# Side-chain substitutions in a nanobody against a hinge domain protein

The target is a ubiquinol-cytochrome C reductase hinge domain-containing protein from Obtectomera, or possibly one domain of it. Its binding site is a largely helical surface of hydrophobic and charged residues, bordered by loops.

Target sequence: MSADMYSSSATDQLTKERGICMEKNCDVRRVFMTLKECQNRIKSKTYTAETCHQETVDLIEAIDHCVGDKAFIKFA

Starting nanobody (VHH): EVQVVESGGGLVQPGGSLRLSCAASGFSVSFSSLLVAWYRQAPGNQHERVAIIADESFTVYRDSVKGRFTISRDNAKNTGYLQMNSLKSEDTAVYYCATYLQRKGNPARFKIYWGQGTQVTVSS

Structure prediction before any mutation:
């Protein structure tokens, strides 16, 4: 499938707004660093049952809060 | 190329049930490494996350759907599901599946693939 069907202005706007939040929003950056620390901790261990699922979901939620209505203007 | 397609929406009476499906294809990674989420948006409202599944044992639900909705996945079929029971008029919305692909080496570069949505209408 061509990337152009859903990479039009609406898709580009959603991708752009989430990218800006990942790079510039302080709360998103803090949660991202928590996820990175969890991933590094797991990599440093020979064996662990620990996962980073909670941190990943927290990051997704932080991004959604940061983007807010900008990402979903077309849906409103 | 990546495709995400929702199905299973429709019209149902209060108290009824529906099962939504989210078929994913074209990813260069195993489906099991993707996170799958369902979002919804009702007219005049902001979008909201309904549920998310990281693996079969890690799920998070919006409080208003806990006990009524169940998110699941069948990795062999590259498909996620949302079982919706005890439906209420407040559940009326367009439901969207989102899949999250985290690129190696940089978690900041999540790619999100959305479906086009499936309408769920709960009405007497």
């Amino acid at each position: 499938m061509s990337a152009d069907m859903y990479s039009s202005s609406a898709t580009d706007q959603l991708t752009k707004e989430r990218g800006i939040c990942m790079e510039k929003n302080c709360d998103v950056r803090r949660v991202f660093m928590t996820l990175k620390e969890c991933q590094n901790r797991i990599k440093s261990k020979t064996y662990t049952a620990e996962t980073c699922h909670q941190e990943t979901v927290d990051l997704i939620e932080a991004i959604d809060h940061c983007v807010g209505d900008k990402a979903f203007i077309k849906f409103a | 190329e990546v495709q995400v397609v929702e199905s299973g929406g429709g019209l149902v009476q209060p108290g009824g049930s529906l099962r939504l499906s989210c078929a994913a294809s074209g990813f260069s990674v195993s489906f099991s490494s993707l996170l799958v989420a369902w979002y919804r948006q009702a007219p005049g409202n902001q979008h909201e996350r309904v549920a998310i599944i990281a693996d079969e044992s890690f799920t998070v639900y919006r409080d208003s759907v806990k006990g009524r909705f169940t998110i699941s996945r069948d990795n062999a079929k590259n498909t996620g599901y949302l079982q919706m029971n005890s439906l209420k008029s407040e559940d009326t919305a367009v439901y969207y599946c989102a899949t999250y692909l985290q690129r190696k080496g940089n978690p900041a570069r999540f790619k999100i693939y959305w479906g086009q949505g499936t309408q769920v209408t709960v009405s007497s």

Residues are numbered sequentially along each chain. Every structure and effect on binding described here comes from computation, not experiment. Each round makes substitutions in the reference, the best design so far.

## The helical face around target V57 and I60

Round 1. With Y100D/A108F in place, the binder is predicted to fall far short of the reference. In its CDR3 loop, Y100 originally rests against target I60, and A108 against target F32. Aspartate brings charge to a hydrophobic contact and phenylalanine adds bulk. Either could hurt, but the variant cannot be placed reliably.

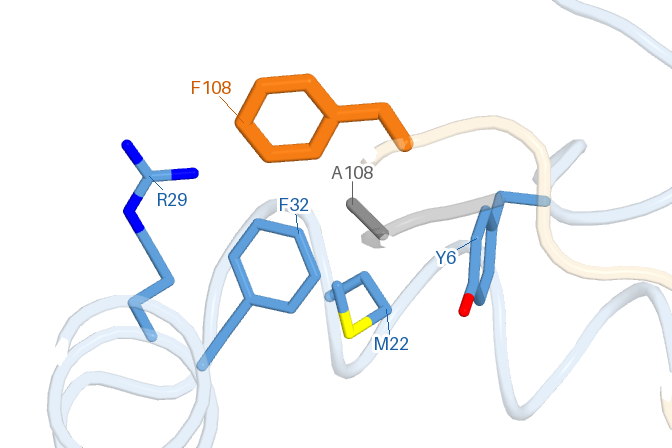
Binder A108F, with the old side chain in gray, the new one in orange, and target Y6, M22, R29 and F32 in blue. These views use one predicted model apiece and draw its polar contacts as dashes; the text counts only contacts that most of the models share.

Round 2. I52V/D55W gives a predicted loss of affinity. In CDR2, I52 touches target V57 and D55 hydrogen-bonds to target H53. Valine has less reach and tryptophan lacks the carboxylate, so both contacts may suffer, though the new binding geometry is uncertain.

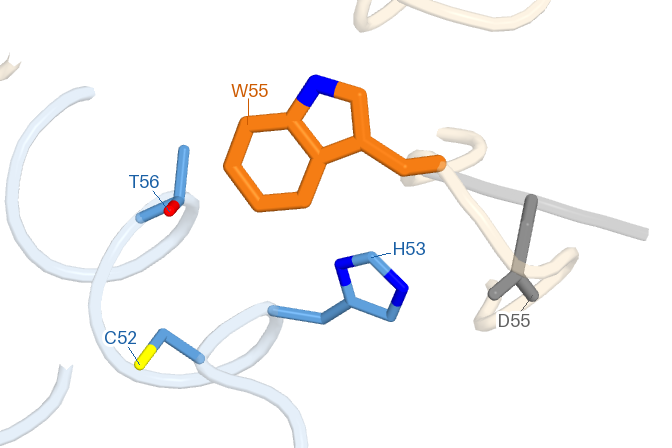
Binder D55W, overlaid on the reference pose, with target C52, H53 and T56.

Round 3. For Y100A/P107L, computed affinity decreases sharply. Alanine removes the ring that meets target I60, while leucine replaces a rigid proline that only grazes target F32, L35 and Q39. Lost packing and a more flexible loop are plausible causes, but no dependable complex emerges.

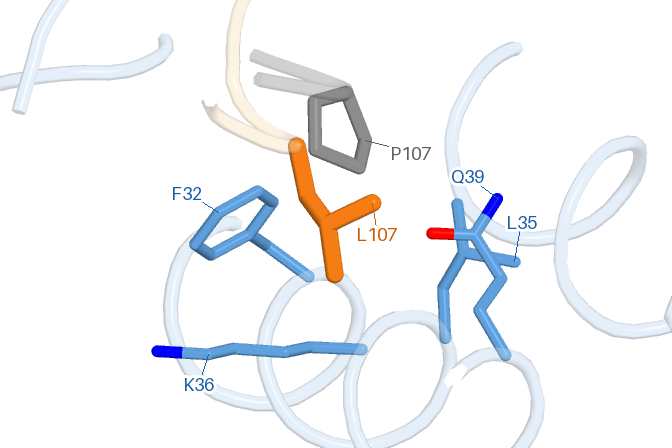
Binder P107L beside target F32, L35, K36 and Q39.

Round 4. Y100G pushes predicted binding downward. Although the variant's placement is unresolved, this single substitution shows that the tyrosine matters in the model. Glycine has no side chain to cover target I60 and may also loosen CDR3.

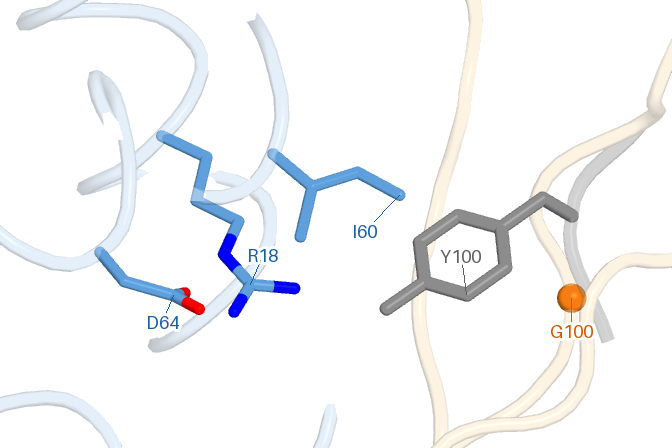
Binder Y100G near target R18, I60 and D64.

Round 5. Following Y100K/F110L, the target is expected to be bound far less well. The aromatic rings that meet target I60 and T56, respectively, are both removed, and the variant has no reliable pose. Lysine is probably a poor partner for I60, but its effect cannot be separated from leucine's here.

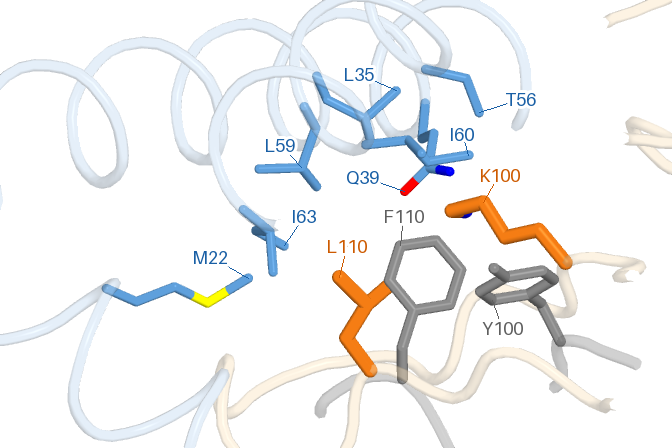
Binder Y100K/F110L with target residues including T56, L59, I60 and I63.

## CDR2, CDR3 and the edges of the site

Round 6. Judged against the reference, the V60R variant's modelled hold is firmer. Valine touches only target V57. Arginine keeps that contact, lies along target E61 and forms salt bridges with target D58 and E61. Its long, positively tipped side chain appears well suited to a hydrophobic spot edged by acids. Binder I52 also gains contact with target I60, and binder W114 with target L14. V60R is carried forward.

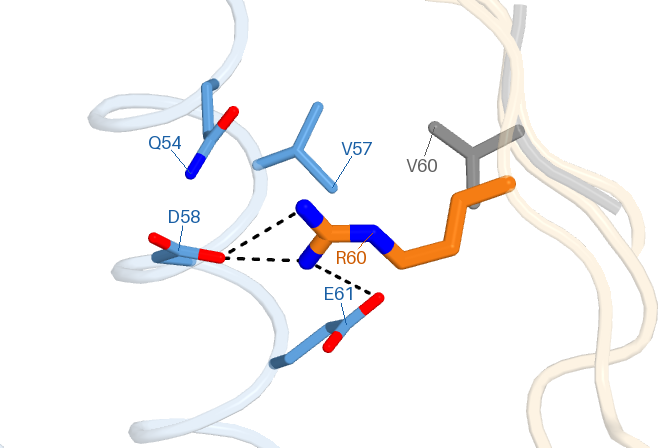
Binder V60R beside target Q54, V57, D58 and E61.

Round 7. With L35D/R60Y in place, the binder is predicted to do far worse than the reference. Tyrosine cannot reproduce arginine's salt bridges. In CDR1, aspartate puts a charge where binder L35 lightly brushes target T56, V57 and I60. Both are possible liabilities, with no trustworthy structure to distinguish them.

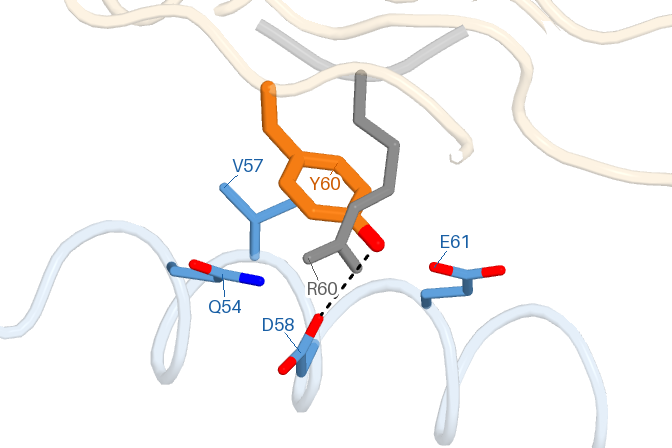
Binder R60Y with target Q54, V57, D58 and E61.

Round 8. P107E/I112S gives a predicted gain in affinity. In the reference, P107 lies against target L35 and Q39; glutamate keeps the Q39 contact and adds a backbone hydrogen bond to it. Binder I112 touches target R18, whereas serine meets target M5 and hydrogen-bonds backbone to backbone with target A3.

Binder Y100 also gains target M5, and binder K111 and Y113 reach target A3. Closer pairing of CDR3 with the target's N-terminal segment may explain the gain, although neither substitution is isolated. Both join the reference.

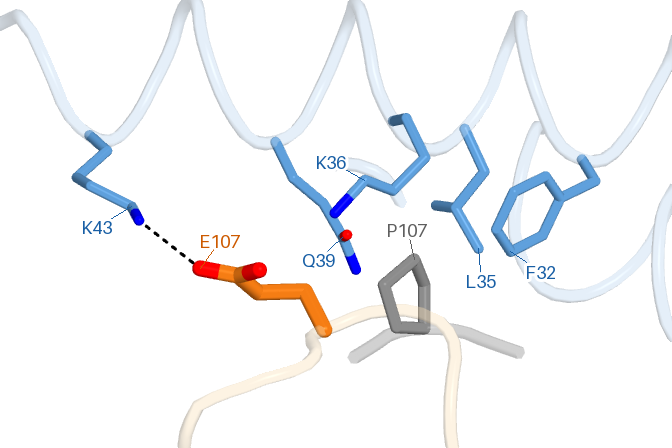
Binder P107E near target F32, L35, K36, Q39 and K43.

Round 9. For R60T/F110L, computed affinity decreases. Threonine scarcely reaches target V57 and E61, and the salt bridges vanish, along with some packing by binder I52 and D55. Leucine preserves phenylalanine's contacts with target M5 and T56 and adds target I60, making position 60 the likelier cause.

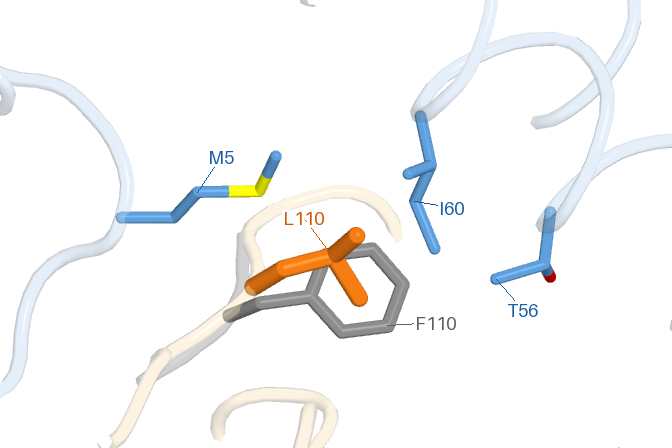
Binder F110L with target M5, T56 and I60.

Round 10. R60I/S112G lowers predicted binding. Isoleucine retains target V57 but forms no salt bridges, and glycine bonds to the backbone of target M5 instead of A3. The binder shifts, giving its F110 more packing but costing its Y100 a hydrogen bond to target R18. Either substitution could contribute.

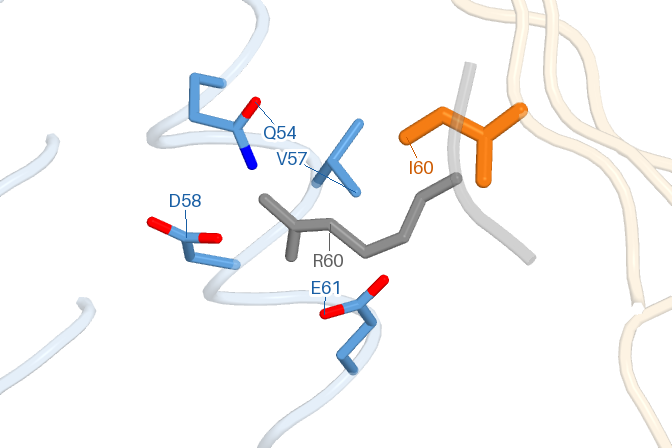
Binder R60I beside target Q54, V57, D58 and E61.

Round 11. Following I52W/A54R, much poorer binding is expected. Binder I52 fits against target V57 and I60, and binder A54 against target H53. Two much larger side chains may crowd this region, though the variant cannot be positioned with confidence.

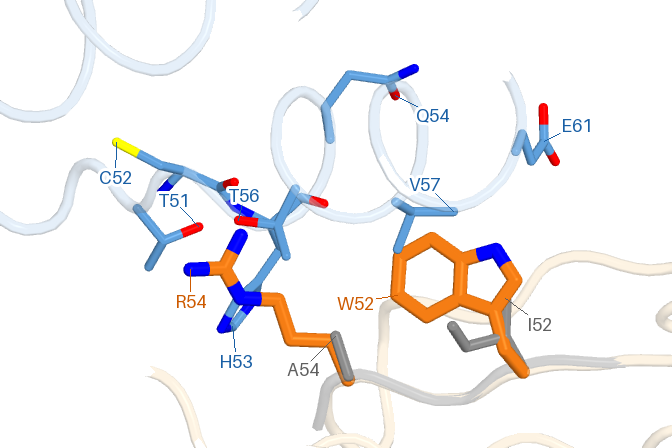
Binder I52W/A54R, overlaid on the reference pose, with target residues including H53, Q54, V57 and E61.

## The target's N-terminal segment and the neighboring helices

Round 12. The R109K/S112V variant's modelled hold is about as firm as the reference's. Lysine exchanges arginine's salt bridge to target D4 for contact with target Y6. Valine keeps serine's backbone bond to target A3 and its contact with M5, suggesting that the hydroxyl is dispensable. The reference is unchanged.

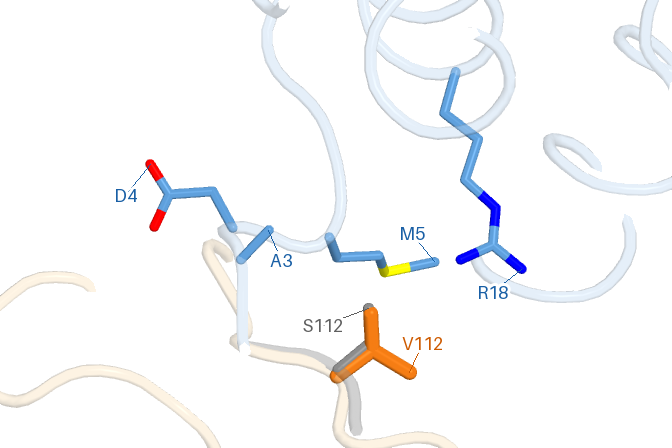
Binder S112V near target A3, D4, M5 and R18.

Round 13. With L35Y/S112K in place, the binder is predicted to underperform the reference. Binder L35 touches target T56, while tyrosine hydrogen-bonds to target H53 and T56 and also reaches V57. Lysine leaves target A3 and M5 for target L14 and a salt bridge with D64. The pose shifts, and the new contacts apparently fail to repay losses that include the backbone pairing with A3.

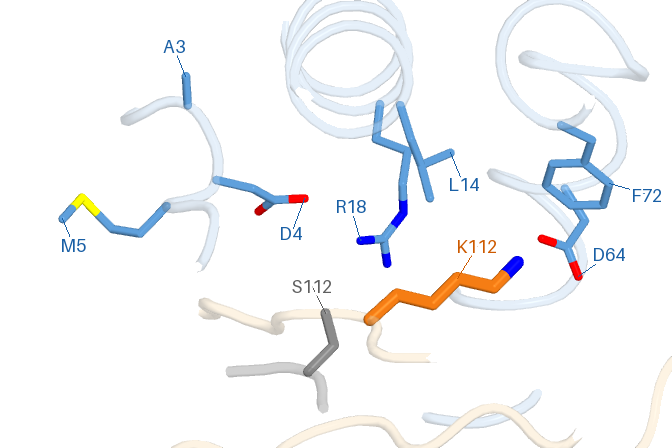
Binder S112K with target residues including A3, M5, L14 and D64.

Round 14. F58L/F110L yields a predicted affinity gain. Binder L58 keeps target H53 and Q54 but gives up V57. Binder L110 retains the contacts with target M5 and T56, including the backbone bond to M5. These direct contacts do not explain the improvement. The smaller side chains may let CDR3 settle, since binder Q102 now touches and hydrogen-bonds to target T56, and binder A108 gains target L35. Both substitutions are carried forward, with their shares unresolved.

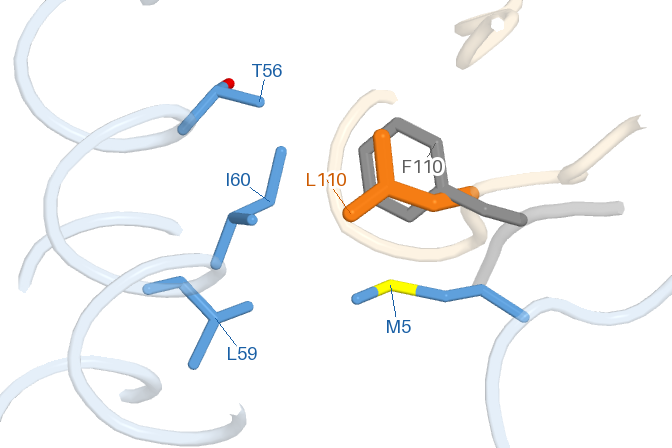
Binder F110L beside target M5, T56, L59 and I60.

## The acidic patch and the CDR3 contacts

Round 15. For R60I alone, computed affinity drops steeply. Isoleucine lies against target V57 and E61 but cannot form arginine's salt bridges with D58 and E61. Binder Q102 also loses its packing against target T56. This is the clearest indication that hydrophobic contact cannot replace charge pairing at position 60.

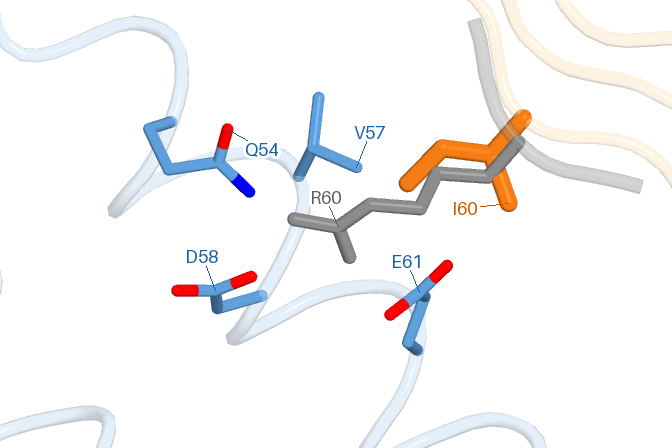
Binder R60I with target Q54, V57, D58 and E61.

Round 16. N106E/A108V drives predicted binding far down. Binder N106 only skims target Q39, and glutamate finds no lasting partner. Valine keeps alanine's packing against target F32, L35 and K36, but binder positions 107 and 108 both lose their backbone hydrogen bonds to Q39. Valine's branching or the added charge may disturb the loop.

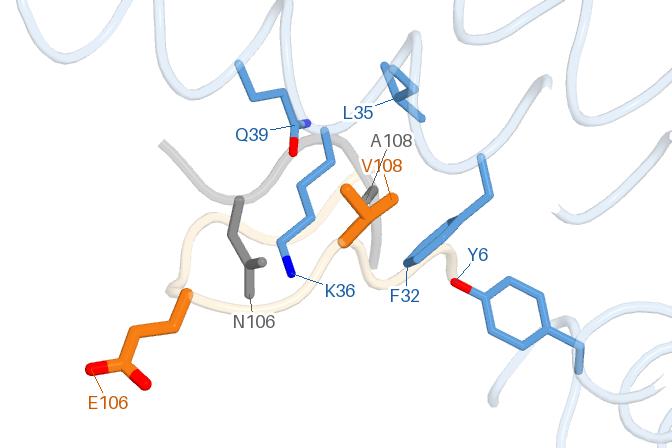
Binder N106E/A108V near target Y6, F32, L35, K36 and Q39.

Round 17. Following Y100F/S112T, the target is expected to be bound much more weakly. Phenylalanine still covers target M5 and I60 but lacks the hydroxyl that bonds to target R18. Threonine keeps the backbone bond to target A3 while losing contact with M5. The missing hydroxyl is a plausible cause, though threonine may share responsibility.

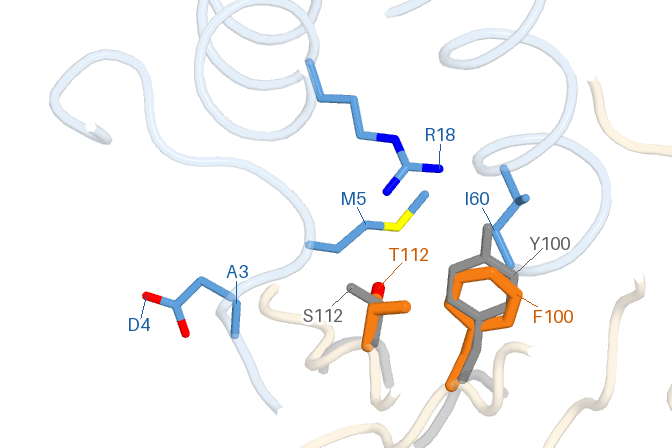
Binder Y100F/S112T with target A3, D4, M5, R18 and I60.

Round 18. Against the reference, the R60Y/A108M variant's modelled hold is far looser. Tyrosine stays on target V57 but trades the salt bridges for a hydrogen bond to target Q54. Methionine adds packing against target Q39 while losing alanine's backbone bond to it. Both exchanges may be unfavorable.

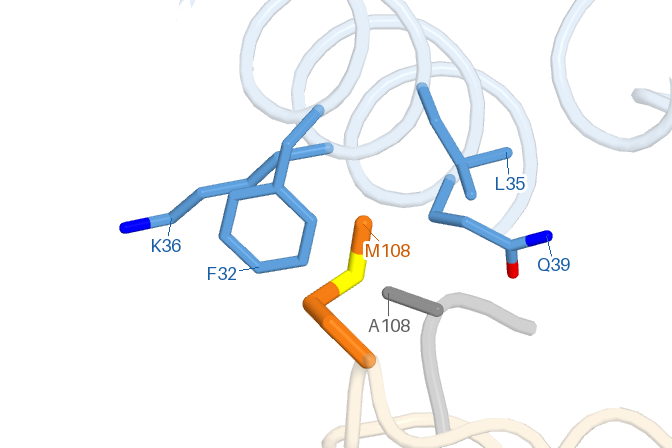
Binder A108M beside target F32, L35, K36 and Q39.

## The whole interface

The best design is the round 14 variant, which carries F58L/V60R/P107E/F110L/I112S. It is predicted to bind far better than the start, with a confidently modelled interface.

Final sequence: EVQVVESGGGLVQPGGSLRLSCAASGFSVSFSSLLVAWYRQAPGNQHERVAIIADESLTRYRDSVKGRFTISRDNAKNTGYLQMNSLKSEDTAVYYCATYLQRKGNEARLKSYWGQGTQVTVSS

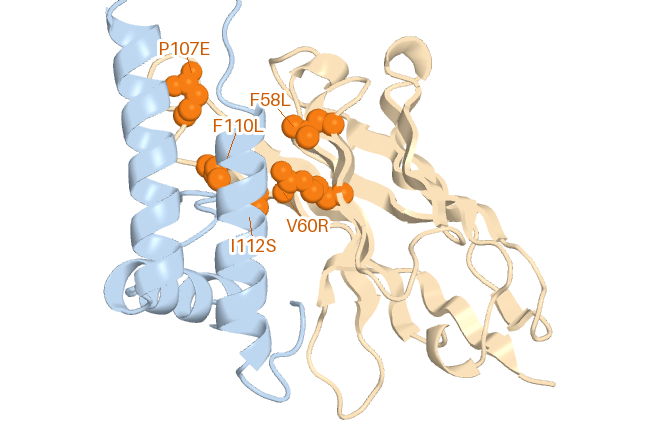
The final complex, with the target in pale blue, the binder in pale orange and side chains that differ from the start as orange spheres.

The predictions most clearly favor two binder residues: arginine at 60, reaching across target V57 to D58 and E61, and tyrosine at 100, covering target M5 and I60 while bonding to R18. Binder framework residues support them, with R49 pairing with target E61 and D64, and Y39, Y96 and W114 meeting target F75.

Other preferences come from paired substitutions and are less certain. In CDR2, the predictions favor I52, a small A54 and a polar D55, with leucine at 58 accompanying leucine at 110 in CDR3. They also favor E107 and a compact A108, which make backbone hydrogen bonds to target Q39. Serine or valine at 112 preserves both the backbone pairing with target A3 and the contact with M5.

The changes to avoid, on these predictions, are an uncharged residue at binder position 60, loss of the tyrosine at 100, extra bulk at 52, 54, 55 or 108, and substitutions that disrupt CDR3's pairing with the target's N-terminal segment.